Designing a helical minibinder against a STAS domain

A lone tyrosine stood out in the site, the only aromatic residue on a largely helical surface of leucines, isoleucines, lysines and small polar groups. The target was a STAS domain-containing protein from Candidatus Cloacimonadota, possibly one domain of it.

Target sequence: MNIELSLDGKVAKMKIDGILNSKNAYLLQEKLTEVLNSDATLLELDLLDCRNISSTGIGKILLFYKDFITKGGEIEVVRSSNSVYELFSMLKLNQLFTVNLG

Starting binder, 73 residues long: MSESERRRRRIRRIIRRLKRLLPVAISILARAARRLARTSDEEKKEEYRSFIRMLVGLIPELERIIRELEAQV

The structures and binding effects below, however reasonable, were computed and not measured. Each step altered the working design, the best binder so far, and was compared with it.

1. Tyrosine was put in place of binder Leu55, which grazed target Leu91. The swap was predicted to weaken binding. Although the ring rested more fully on Leu91, it may have been too bulky for this position.

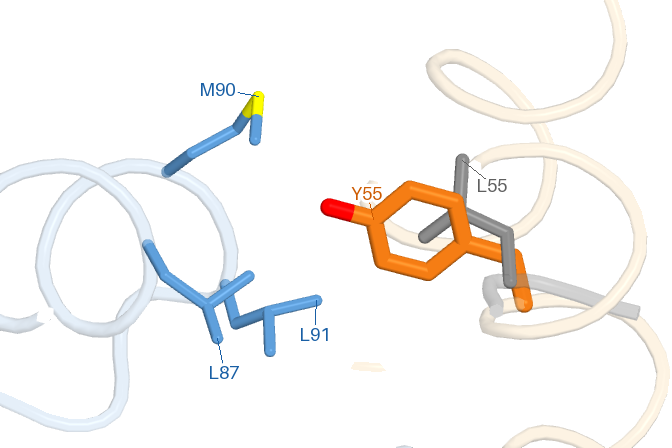
Tyrosine in place of Leu55 near target Leu87, Met90 and Leu91, with the old side chain gray, the new one orange and target residues blue. Here and below, any dashes link polar atoms that lie close in one sampled model; the description keeps to bonds found in a majority of the models.

2. Threonine replaced Glu61, which brushed target Ser55, and tryptophan replaced Leu69, which lay against target Lys66. The predicted effect was negative. Tryptophan spread across target Tyr65, Lys66 and Ile69, while threonine only skimmed target Gly59. Binder Arg17 gained a hydrogen bond and Arg10 lost one, so the binder may have shifted; neither swap could be blamed alone.

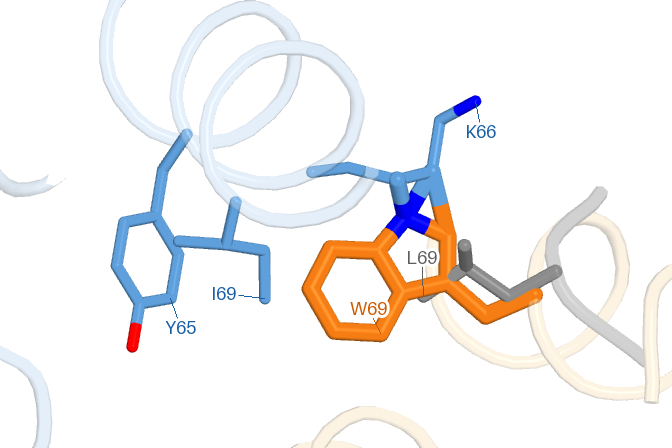
Tryptophan in place of Leu69, with target Tyr65, Lys66 and Ile69.

3. Phenylalanine went in place of Met54, which touched target Ser55. This was predicted to strengthen binding, and it entered the working design. The ring reached target Ser54, Ser55, Ile58, Leu87 and Leu91, probably filling a hydrophobic hollow that the slender methionine had left open.

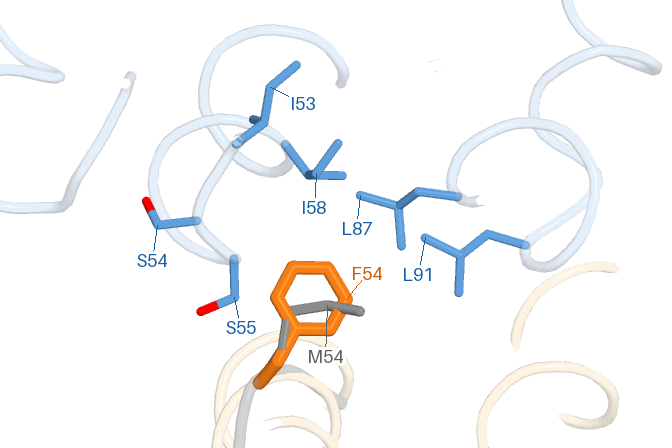
Phenylalanine in place of Met54, with target Ser54, Ser55, Ile58, Leu87 and Leu91.

4. Glutamines replaced Leu18, which lay on target Tyr65, and Phe51, which lay on target Met90. The pair was inferior by the score. Gln18 still met Tyr65, but Gln51 had no lasting partner. Lost nonpolar cover on Met90 was a plausible cause, though the swaps were not separated.

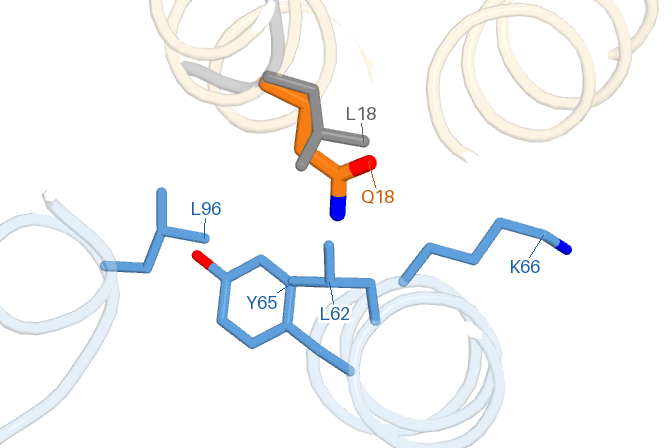
Glutamine in place of Leu18, with target Leu62, Tyr65, Lys66 and Leu96.

5. Histidine replaced Arg17, which hydrogen-bonded to target Tyr65 and touched Leu96, and leucine replaced Phe54 in the hollow. The predicted effect was strongly negative. Histidine lay against target Gln95 and Leu96 without that hydrogen bond, and leucine fell short of target Ile58 and Leu91. Either loss could have mattered.

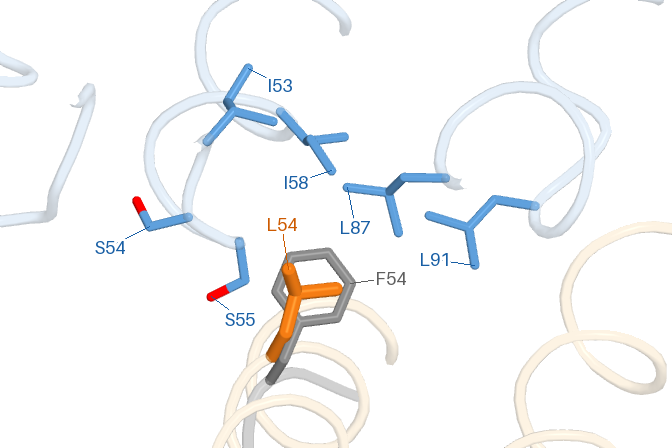
Leucine in place of Phe54, with target Ser54, Ser55, Ile58, Leu87 and Leu91.

6. Methionine was tried in place of Glu68, which was in faint contact with target Leu63 and Lys66. Predicted binding was essentially unchanged, and glutamate stayed. Methionine leaned on both residues, perhaps just offsetting the lost charge attraction to the lysine.

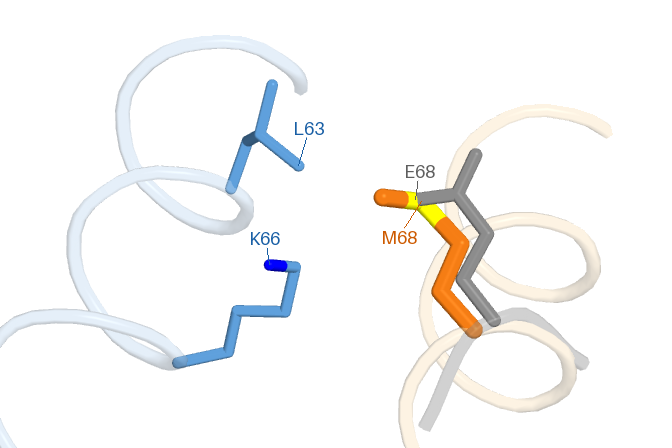
Methionine in place of Glu68, with target Leu63 and Lys66.

7. Tyrosine took the place of Leu18, which rested on target Tyr65. The two designs were about level by the score, so leucine remained. The ring touched target Leu62, Tyr65 and Leu96 and hydrogen-bonded to the Leu62 backbone. The position evidently had room, but the extra contacts brought no predicted gain.

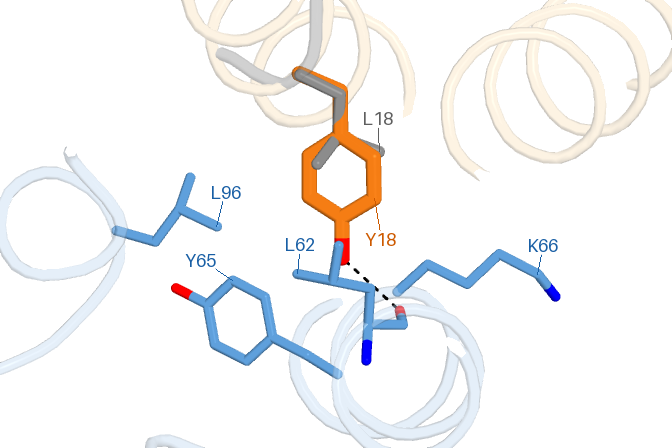
Tyrosine in place of Leu18, with target Leu62, Tyr65 and Leu96.

8. Tyrosine replaced Arg10, which lay along target Thr70 and hydrogen-bonded to its backbone. Binding was predicted to weaken. The ring settled on target Ile69 without that bond. Arginine probably suited this spot because exposed backbone carbonyls at a helix end welcome a positively charged donor.

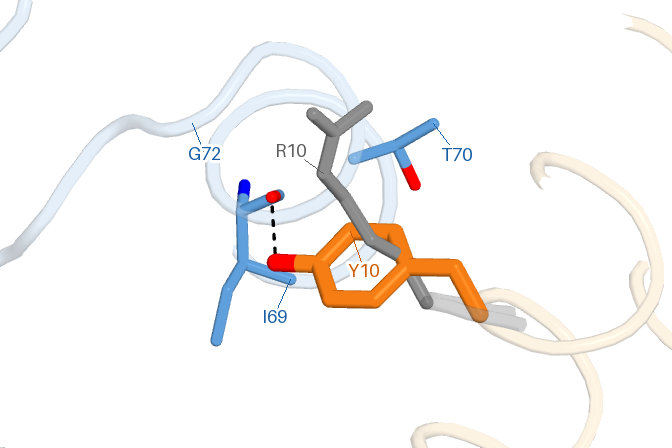
Tyrosine in place of Arg10, with target Ile69, Thr70 and Gly72.

9. Glutamines went in place of Phe54, seated in the hollow, and binder Leu62, which grazed the target's own Leu62. The result was far inferior by the score. Gln62 remained marginal, while Gln54 touched only target Ser55. Vacating the hollow was the likelier cause, although a polar residue at binder position 62 could have contributed.

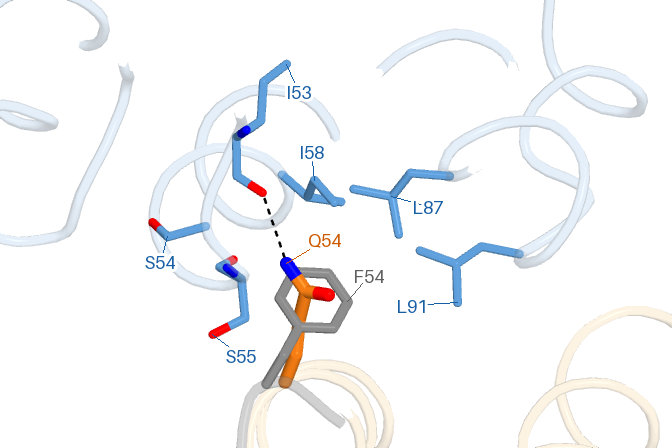
Glutamine in place of Phe54, with target Ser55, Ile58, Leu87 and Leu91.

10. Asparagine replaced Ile28, which sat against target Met90. The predicted effect was positive, and the working design took up the swap. The amide hydrogen-bonded to the Met90 backbone, presumably satisfying a polar group that isoleucine could only cover.

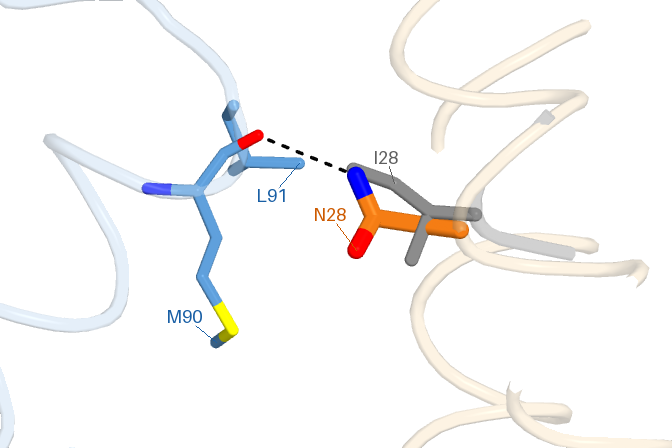
Asparagine in place of Ile28, with target Met90 and Leu91.

11. Lysine went in place of Arg17, which now rested on target Leu96. The predicted effect was neutral, and arginine was retained. Lysine made the same contact, as might be expected of another long, positively charged side chain.

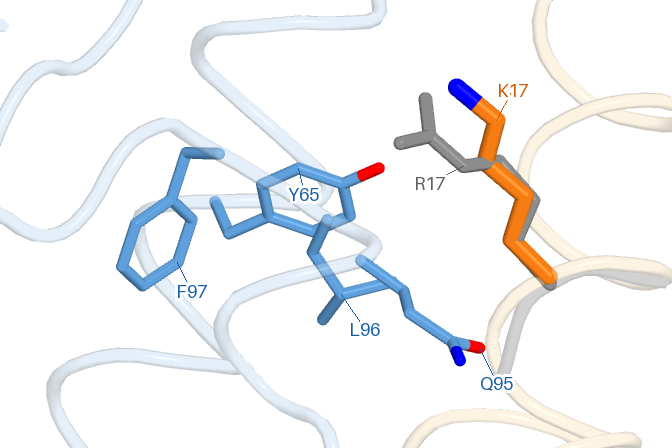
Lysine in place of Arg17, with target Tyr65, Gln95 and Leu96.

12. Leucine was tried in place of the same Arg17, the neighbor of target Leu96. This was predicted to weaken binding greatly. Leucine also touched Leu96, but binder Leu18 slipped off target Tyr65. Since lysine had been tolerated, length or positive charge seemed to matter more than the Leu96 contact itself.

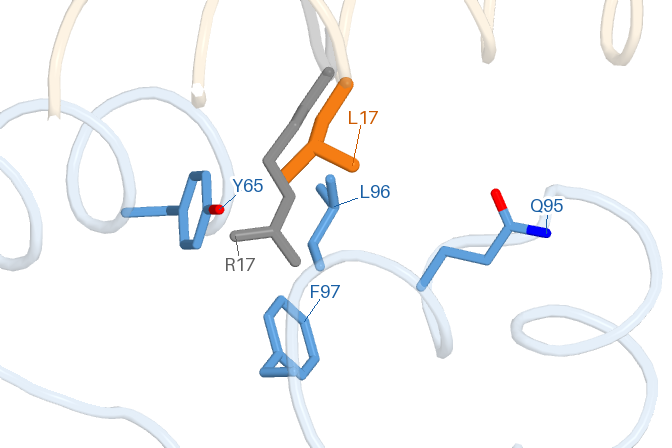
Leucine in place of Arg17, with target Tyr65, Gln95 and Leu96.

13. Tryptophan replaced Leu55, which only just reached target Leu91. The design was markedly inferior by the score. The indole pressed on target Met90 and Leu91, but binder Leu18, Leu21 and Val24 each lost a contact. Together with step 1, this suggested that large rings here wedged the binder out of position.

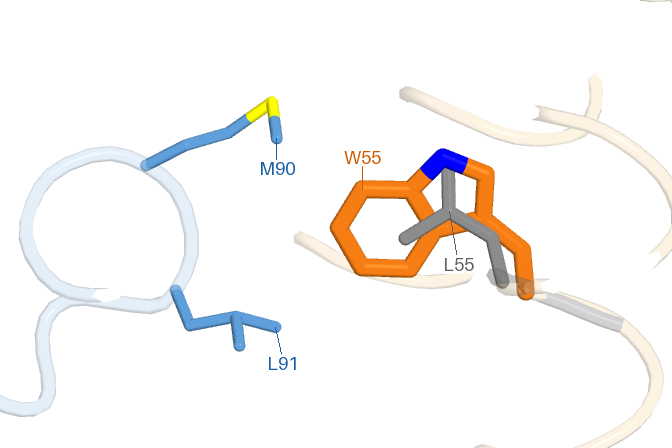
Tryptophan in place of Leu55, with target Met90 and Leu91.

14. Alanine went in place of Leu18, which then bridged target Tyr65 and Leu96. A large loss of binding was predicted. The methyl group scarcely reached Leu96 and left Tyr65 altogether. With tyrosine tolerated and glutamine part of an inferior pair, the position appeared to need substantial hydrophobic bulk.

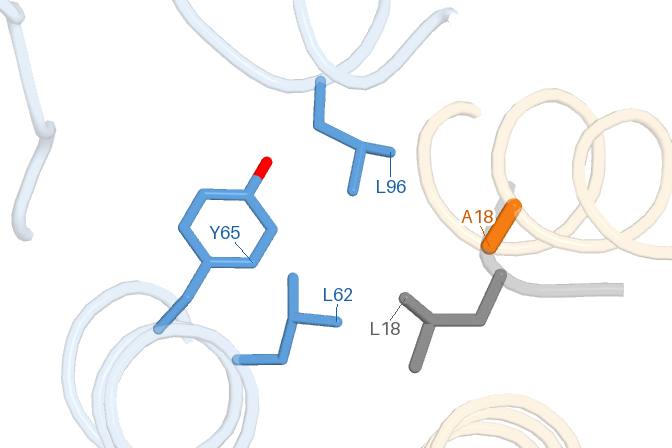
Alanine in place of Leu18, with target Leu62, Tyr65 and Leu96.

15. Alanine replaced Ile14, which touched target Tyr65, Ile69 and Thr70, and valine replaced Ile65, which touched target Leu62, Leu63 and Lys66. The pair was superior by the score, and both joined the working design. Of those contacts, only the one to Thr70 was lost. Binder Arg10 gained a hydrogen bond to the target Ile69 backbone, while binder Glu61 and Glu68 settled on target Gly59 and Lys66, respectively. Smaller side chains may have let the helices sit closer, though neither swap was tested alone.

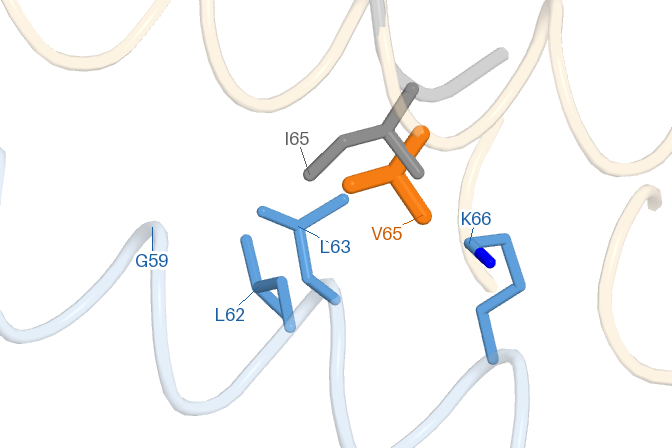
Valine in place of Ile65, with target Gly59, Leu62, Leu63 and Lys66.

16. Leucine replaced Arg20, which brushed target Gln95, and phenylalanine replaced Leu21, which lay on target Lys92 and Leu96. The predicted effect was sharply negative. Leu20 found no stable partner, and the ring turned to target Leu91 and Leu93. Binder Asn28 lost its hydrogen bond and Leu18 left target Tyr65, suggesting displacement by the ring, though the lost charge could also have counted.

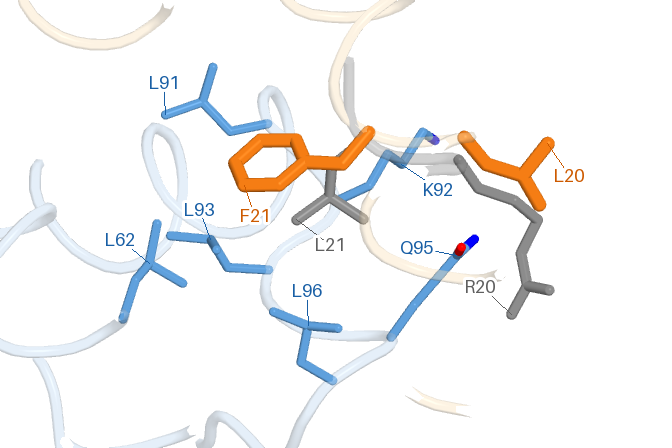
Phenylalanine in place of Leu21 and leucine in place of Arg20, with target Leu91, Lys92, Leu93, Gln95 and Leu96.

17. Glutamine went in place of Leu58, which nestled against target Ile58 and Leu91. The swap was predicted to weaken binding. Glutamine merely grazed target Ser55, and binder Val24 and Asn28 lost some packing. A polar amide was probably a poor match for this oily patch.

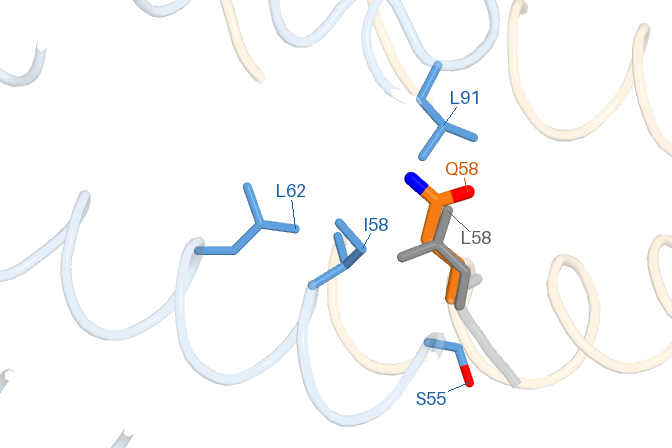
Glutamine in place of Leu58, with target Ser55, Ile58, Leu62 and Leu91.

The best design was that of step 15, carrying Ala14, Asn28, Phe54 and Val65. It was far superior to the start by the score, and its interface was predicted with confidence.

Final sequence: MSESERRRRRIRRAIRRLKRLLPVAISNLARAARRLARTSDEEKKEEYRSFIRFLVGLIPELERVIRELEAQV

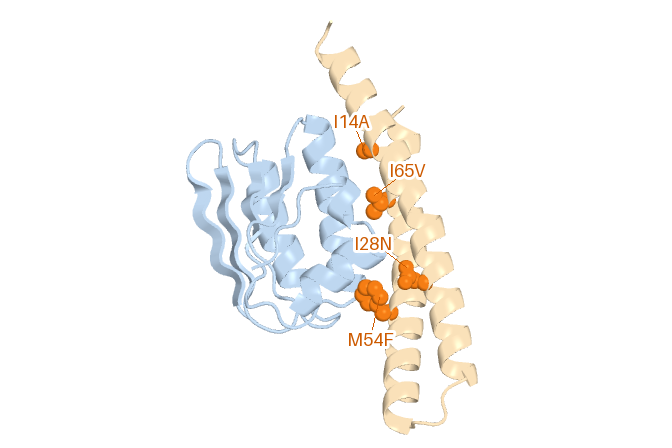
The final complex, with the target pale blue, the binder pale orange and side chains that differ from the start as orange spheres.

Against this target, the predictions favored a hydrophobic center with hydrogen bonds at its edges. Binder Phe54 and Leu58 covered the patch around target Ile58 and Leu91, with Phe51 on nearby Met90, while leucine or tyrosine at binder position 18 spanned target Tyr65 and Leu96. At the edges, the favored donors were Asn28 for the target Met90 backbone and Arg10 for that of Ile69 and Thr70. Position 17 was best served by arginine or lysine, and the smaller Ala14 and Val65 were favored as a pair.

The predictions disfavored large rings at binder position 55, tyrosine at 10, leucine at 17, alanine at 18 and glutamine at 58. Less certainly, because they came in paired swaps, they also disfavored rings at 21 and 69, glutamine at 51, and leucine or glutamine at 54. Added bulk tended to be unfavorable where it cost neighboring residues their contacts.